Designing a minibinder against a PIN domain protein

Our target is a PIN domain-containing protein from Streptomycetaceae: MQRITTAYQDLRHPRRSFARTIARTGPYRDLVGELGSLAELVDDTDIDCDVCFSYLLEAAVPVLVRISMVGPYAVLARAGQDGRIELITGDRDCRSDLERSALHVLLRHQVMVLSADQLEHPVALDLPEIDRPTVHHALFSPEDGIRPW

Our starting design is a helical minibinder of 91 residues: MSAYGLVDLYIDTVLLMKELKKQSSSEKTQEIIYELRRAVRALSSKKADDPEIRKKVKKELLEILGEANPIAGEKARKRVARIVRIVKALG

The predicted pose of the binder on its target:
Amino acid sequence: MQRITTAYQDLRHPRRSFARTIARTGPYRDLVGELGSLAELVDDTDIDCDVCFSYLLEAAVPVLVRISMVGPYAVLARAGQDGRIELITGDRDCRSDLERSALHVLLRHQVMVLSADQLEHPVALDLPEIDRPTVHHALFSPEDGIRPW
Amino acid sequence: MSAYGLVDLYIDTVLLMKELKKQSSSEKTQEIIYELRRAVRALSSKKADDPEIRKKVKKELLEILGEANPIAGEKARKRVARIVRIVKALG
Repeated sequence: MQRITTAYQDLRHPRRSFARTIARTGPYRDLVGELGSLAELVDDTDIDCDVCFSYLLEAAVPVLVRISMVGPYAVLARAGQDGRIELITGDRDCRSDLERSALHVLLRHQVMVLSADQLEHPVALDLPEIDRPTVHHALFSPEDGIRPW
Repeated sequence: MSAYGLVDLYIDTVLLMKELKKQSSSEKTQEIIYELRRAVRALSSKKADDPEIRKKVKKELLEILGEANPIAGEKARKRVARIVRIVKALG
């Protein structure tokens, strides 16, 4: 993953300092504005632990959006009836106008929405508390944290 | 009766933190928000697969929710009660 190497610089001694710099730059300001026009948007970004922007769109069925600070990759999801996250990766997965609109906002901004298989793919990034680092760890949450799926 | 999972805990906790922020910017409120975030993150962690760690984190989360109750307005108190039910139902 060329983008992972660019962001972390040293895959054996990875540093997350790029996240605070990217957060201050605000690379997705316009995208987030469009999301906020669809529904009330709650910013739940955890800059201390994650390398992604994290948002909740309030609705009868809330929509979760995470956008990586490493590259133009996102997770789009809803809460399933079994208390687990259900990923939304394409139009066929959408169950509401809000979900469809959020998906299209991401695609218009050239952000790739990742599937479960893509997120679980192993990566060569040495993370101290993670035995088997994956794309999800590298792009979104390099510390052991919430796994919405 | 619905089944509850970690996603339900996460969503309701995010909404609680938002509601608390709207009500107060006090240092105590900010401490509670920080502790809520850390406790939910700990409960979602692989380390919480250990039953003793899981029991300890659930206890800590319930204590934090108890501290939130007296500083919360009516809407936030209802959400605290809902989150308590979710935490207890997670097993």

The site has a hydrophobic strand surface, including target Val42, Leu56, Leu64, Ala79 and Ile85, bordered by acidic loops carrying Glu40, Asp44, Asp46, Asp50 and Glu58. The binder's first helix lies across the strands, and its second faces the loops around Asp46 and Ile146.

Nothing here is measured: the structures are computed, and each effect on binding is a prediction drawn from them. Every step makes a few swaps in the binder's parent sequence, meaning the best design so far.

We begin with Ile11 to Ser and Ser45 to His: predicted binding deteriorates sharply versus the parent sequence. Ile11 rests on target Leu56 and Pro62, while Ser45 only grazes Asp144 and Gly145. The variant cannot be placed reliably, so we have no new contacts to read. Putting a small polar group on a hydrophobic patch is the likelier problem, though either swap could contribute.

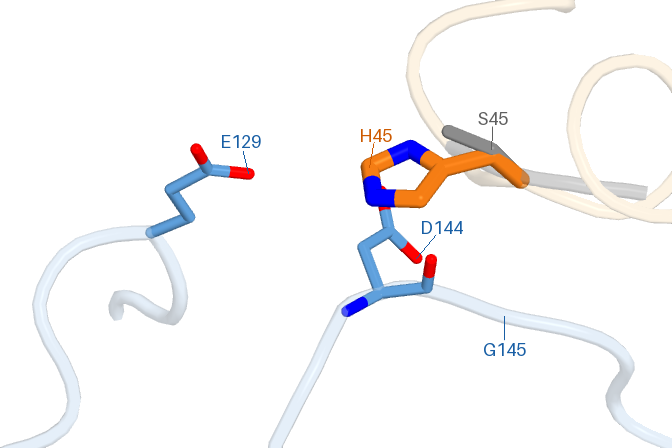
Ser45 to His, overlaid on the parent's pose near target Glu129, Asp144 and Gly145, with the old side chain gray, the new one orange and target residues blue. Dashes in these pictures mark polar contacts in a single prediction; the text follows the consensus of the predictions, so the two can differ.

With Val14 to Met and Ser44 to Thr, the complex is predicted to form much less readily. Met14 keeps target Asp44 and Leu56 but loses Val42, and Thr44 meets Ile146 just as serine does. Binder Arg37 also loses its hydrogen bond to the Asp44 backbone. Perhaps the long methionine fits poorly where a compact, branched residue sits comfortably.

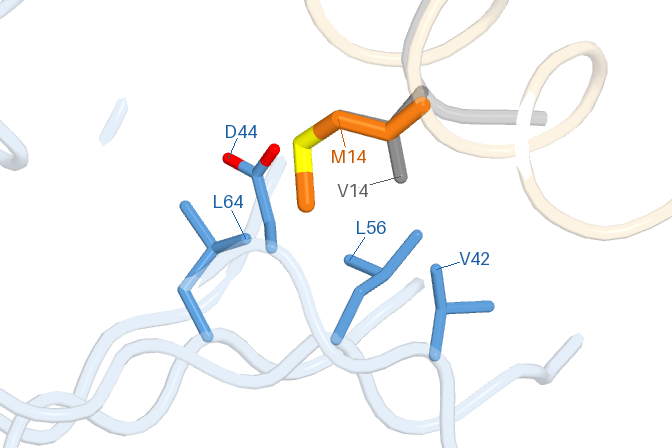
Val14 to Met, beside target Val42, Asp44, Leu56 and Leu64.

Next come Ser44 to Thr and Lys46 to Arg, and modelled binding is looser than the parent's. Thr44 now only brushes target Ile146, and Arg46 lacks the backbone hydrogen bond that Lys46 makes with Asp144. Even these conservative swaps seem to loosen this edge of the interface.

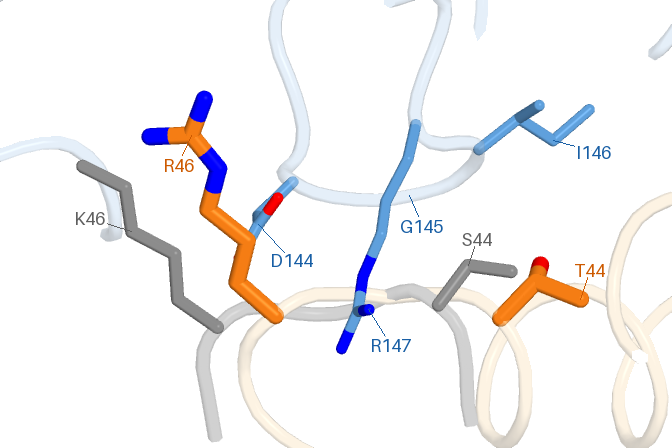
Ser44 to Thr and Lys46 to Arg, near target Asp144, Gly145, Ile146 and Arg147.

For Ala3 to Asn with Ser44 to Gln, predicted binding improves. Ala3 hardly reaches the target, whereas Asn3 makes a backbone-to-backbone hydrogen bond with Gly83. The longer Gln44 reaches the backbone of target Trp149. These gains may outweigh binder Arg41's lost contacts with Ser141 and Gly145. We cannot divide the credit, and both swaps enter the parent sequence.

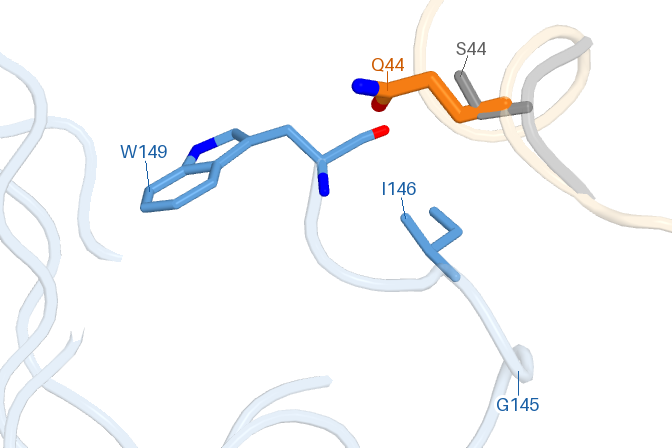
Ser44 to Gln, with target Gly145, Ile146 and Trp149.

Now Asp8 to His and Val14 to Ile: binding is expected to weaken. Residue 8 stays at the fringe, and Ile14 touches the same target residues as valine, Val42, Asp44 and Leu56. Elsewhere, binder Tyr10 loses contact with Ser54 and Trp149, but the swapped residues' own contacts do not explain the decline.

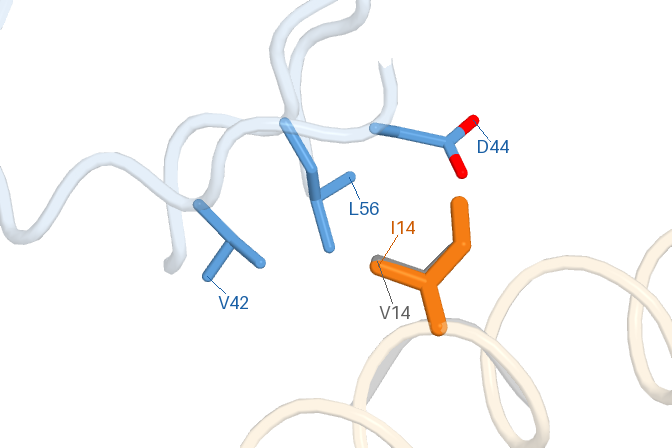
Val14 to Ile, against target Val42, Asp44 and Leu56.

After Ile11 to His and Arg37 to Lys, the modelled complex forms far less readily, with no dependable pose. In the parent, Ile11 nestles against target Leu56, Pro62 and Leu64, and Arg37 grips Asp44 through both a salt bridge and a backbone hydrogen bond. Histidine is polar for that patch, and lysine keeps the charge without arginine's broad hydrogen-bonding head. Either could be costly.

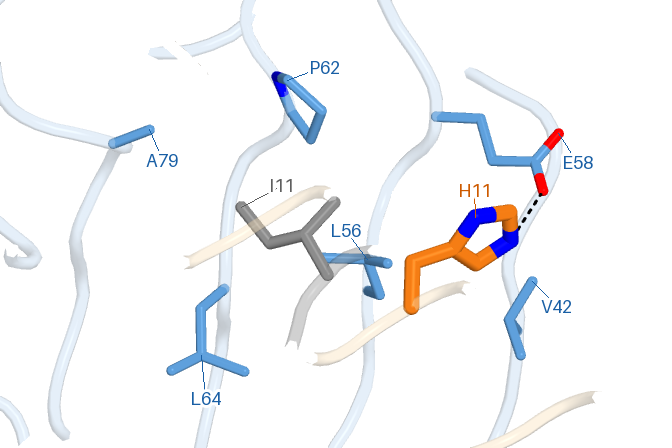
Ile11 to His, among target Leu56, Pro62, Leu64 and Ala79.

Take Asp8 to Ser with Arg41 to Met, and we get what is predicted to be a much looser complex. Again, no pose can be trusted. Asp8 has little contact to lose, but Arg41 forms salt bridges with target Asp46, Asp50 and Asp144. Removing a positive charge from that acidic cluster is the natural suspect.

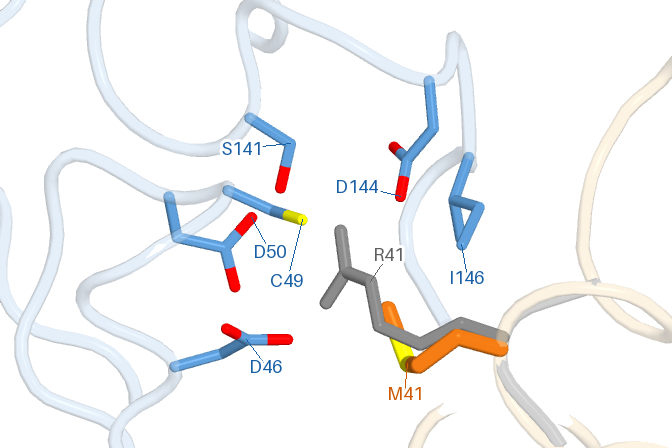
Arg41 to Met, superimposed on the parent's pose beside target Asp46, Cys49, Asp50 and Asp144.

Our next pair is Val7 to Ala and Arg77 to Lys, and relative to the parent sequence, computed binding improves. Ala7 keeps target Ala79 and Arg84 and adds Ile85, and both it and binder Leu6 now hydrogen-bond to Gly83, backbone to backbone. A smaller side chain may let the helix settle closer. Residue 77 makes no lasting contact in either form, so alanine is the likelier cause, and we carry both forward.

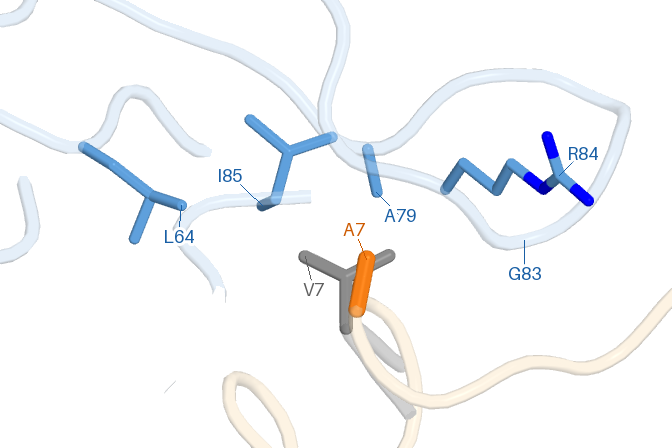
Val7 to Ala, near target Ala79, Gly83, Arg84 and Ile85.

Then Met1 to Ser, Asp8 to His and Lys28 to Arg: predicted binding holds steady. Positions 1 and 28 have no stable contact before or after. His8 now leans on target Gly83, while binder Asp49 loses its salt bridge to Arg147. These peripheral changes bring no net benefit, and the parent stays.

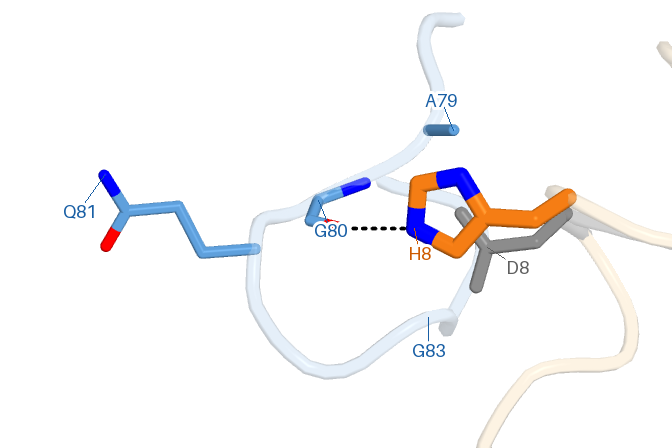
Asp8 to His, beside target Ala79, Gly80, Gln81 and Gly83.

With Ile11 to Met and Arg38 to Leu, the complex is expected to form about as readily. Met11 keeps target Leu56 and trades Pro62 for Arg78 and Ala79, suggesting that another flexible hydrophobic residue can serve here. Leu38 gives up the salt bridge to Asp46, so that bridge looks dispensable, unless gains elsewhere mask its loss. Neither swap is kept.

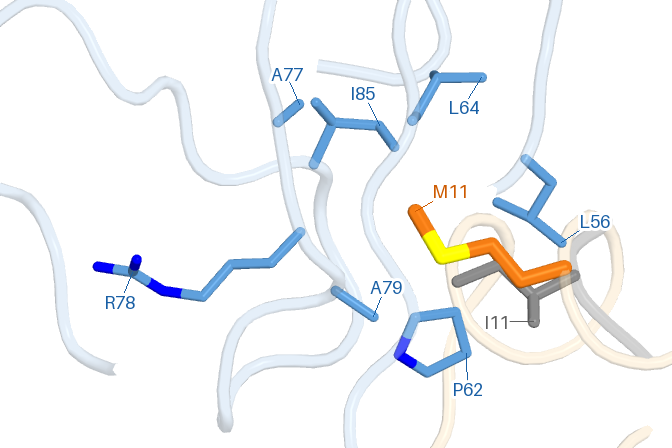
Ile11 to Met, with target Leu56, Pro62, Arg78 and Ala79.

Consider Lys18 to Met, Arg38 to Lys and Arg41 to Lys, a variant predicted to bind far more loosely than the parent. Met18 still touches target Glu40 and Val42, but the salt bridges to Glu40 and Glu58 are gone. Lys38 disengages from Asp46. Lys41 retains its bridges to Asp46 and Asp50 yet loses Cys49 and Ile146. The penalty may be shared across both helices.

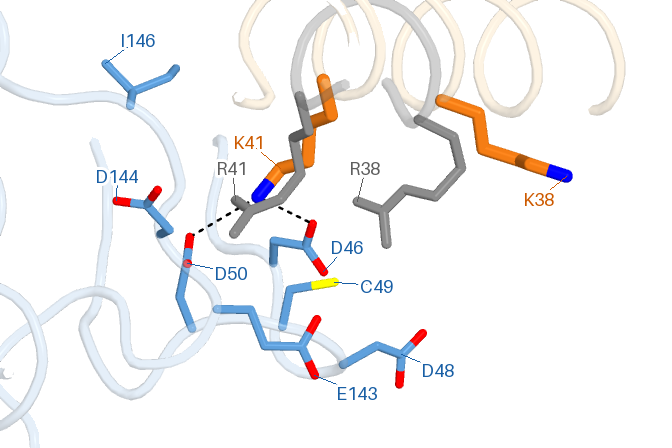
Arg41 to Lys and Arg38 to Lys, facing target Asp46, Cys49, Asp50 and Ile146.

For Arg37 to Ser with Arg38 to Lys, predicted binding falls steeply. Neither new residue holds on to the target, so Arg37's grip on Asp44 disappears along with Arg38's bridge to Asp46. Since we have seen that bridge go with little net cost, I suspect mainly position 37, where serine is short and uncharged.

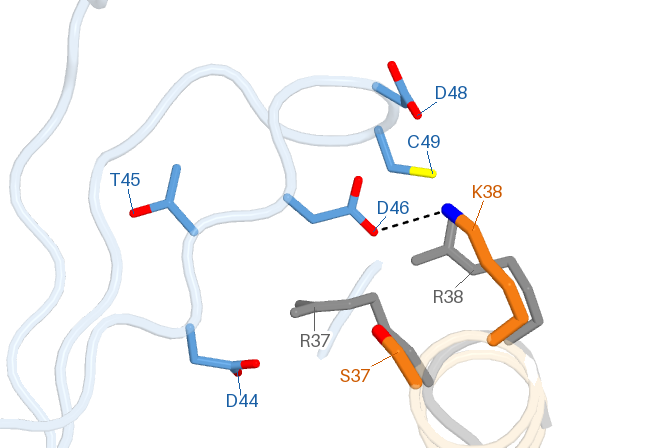
Arg37 to Ser and Arg38 to Lys, near target Asp44, Thr45 and Asp46.

Now Tyr10 to His, Val14 to Ile and Met17 to Arg: binding is predicted to strengthen. His10 keeps target Leu64 but gives up tyrosine's hydrogen bond to Asp44. Arg17 forms a salt bridge with that same aspartate, which methionine only skims, and binder Arg37 adds a bridge to Asp46. Ile14 keeps valine's partners and also appears in an earlier step that fares worse, so the added charge pairing is the more persuasive explanation, though it is not isolated. All three swaps join the parent sequence.

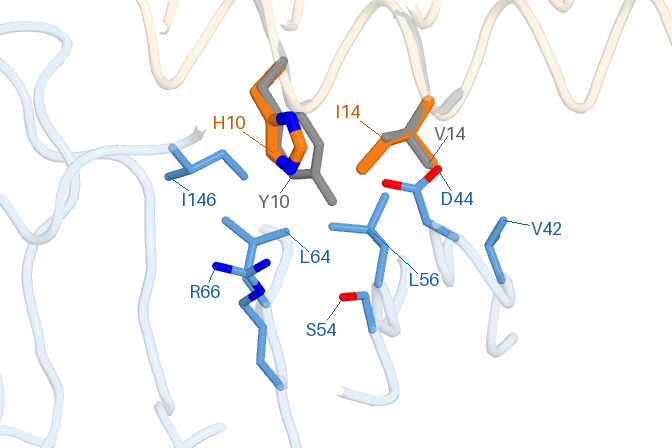
Val14 to Ile and Tyr10 to His, beside target Val42, Asp44, Leu56 and Leu64.

Upon swapping Leu6 to Phe, Arg38 to Asp and Arg41 to Ile, the computed complex forms much less readily. Phe6 preserves the backbone bond to target Gly83. Asp38 loses the bridge to Asp46, and Ile41 loses those to Asp46 and Asp50. Removing positive charges and adding a negative one probably makes this helix a poor match for the acidic loop.

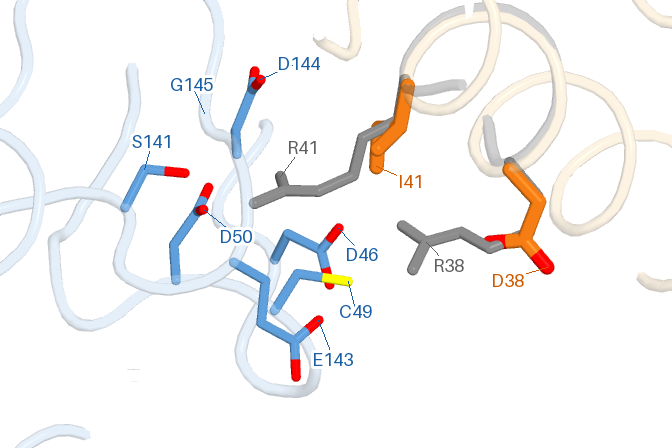
Arg41 to Ile and Arg38 to Asp, facing target Asp46, Cys49 and Asp50.

Asn3 to His with Lys18 to Tyr is predicted to bind more loosely than the parent. His3 still touches target Asp82 but loses the backbone hydrogen bonds to Gln81 and Gly83. Tyr18 hydrogen-bonds to Glu40 and rests on Val42, which may not make up for lysine's salt bridges to Glu40 and Glu58.

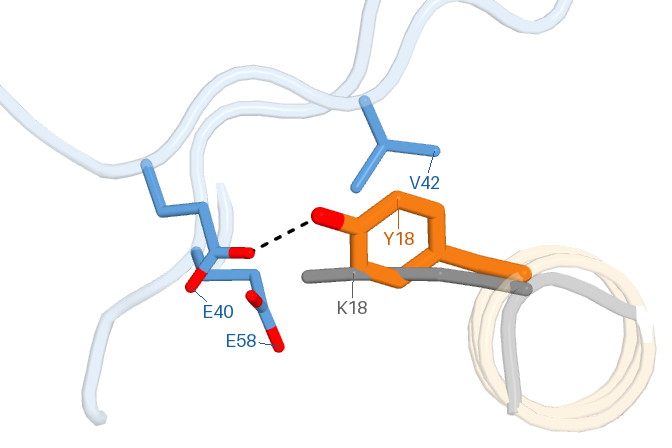
Lys18 to Tyr, with target Glu40, Val42 and Glu58.

For Ile11 to Pro and Arg41 to Lys, predicted binding deteriorates greatly, and the binder finds no reliable position. Proline lacks a backbone NH and could distort the helix just where Ile11 meets target Leu56, Pro62 and Leu64. Lysine may also stand in poorly for Arg41 at Asp46, Cys49 and Asp50.

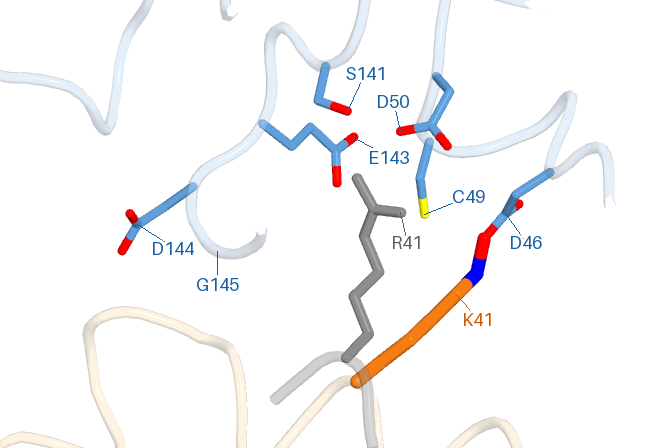
Arg41 to Lys, near target Asp46, Cys49 and Asp50.

The best design overall therefore carries Asn3, Ala7, His10, Ile14, Arg17, Gln44 and Lys77. It is predicted to bind far better than the start, with a confidently modelled interface.

Here is its sequence: MSNYGLADLHIDTILLRKELKKQSSSEKTQEIIYELRRAVRALQSKKADDPEIRKKVKKELLEILGEANPIAGEKAKKRVARIVRIVKALG

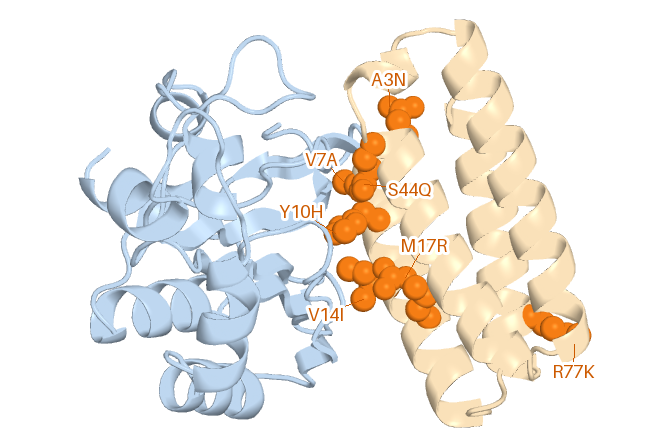
The final complex, with the target pale blue, the binder pale orange and side chains that differ from the start as orange spheres.

So what does this target want? Bearing in mind that the swaps always come in groups, the predictions favor a hydrophobic stripe on the binder's first helix: Ile or Met at 11, Val or Ile at 14, and Leu15, all around target Leu56. They favor a small residue at 7, with the backbones of binder Asn3, Leu6 and Ala7 bonding to target Gly83, and Gln44 beside target Ile146.

Around that stripe they favor positive charge: binder Arg17 and Arg37 at target Asp44, Lys18 at Glu40 and Glu58, and Arg41 at Asp46 and Asp50. Binder positions 8 and 38 look more forgiving. They argue against polar residues or proline at 11, Met at 14, Thr at 44, neutralizing Lys18, and replacing Arg37 or Arg41, even with lysine.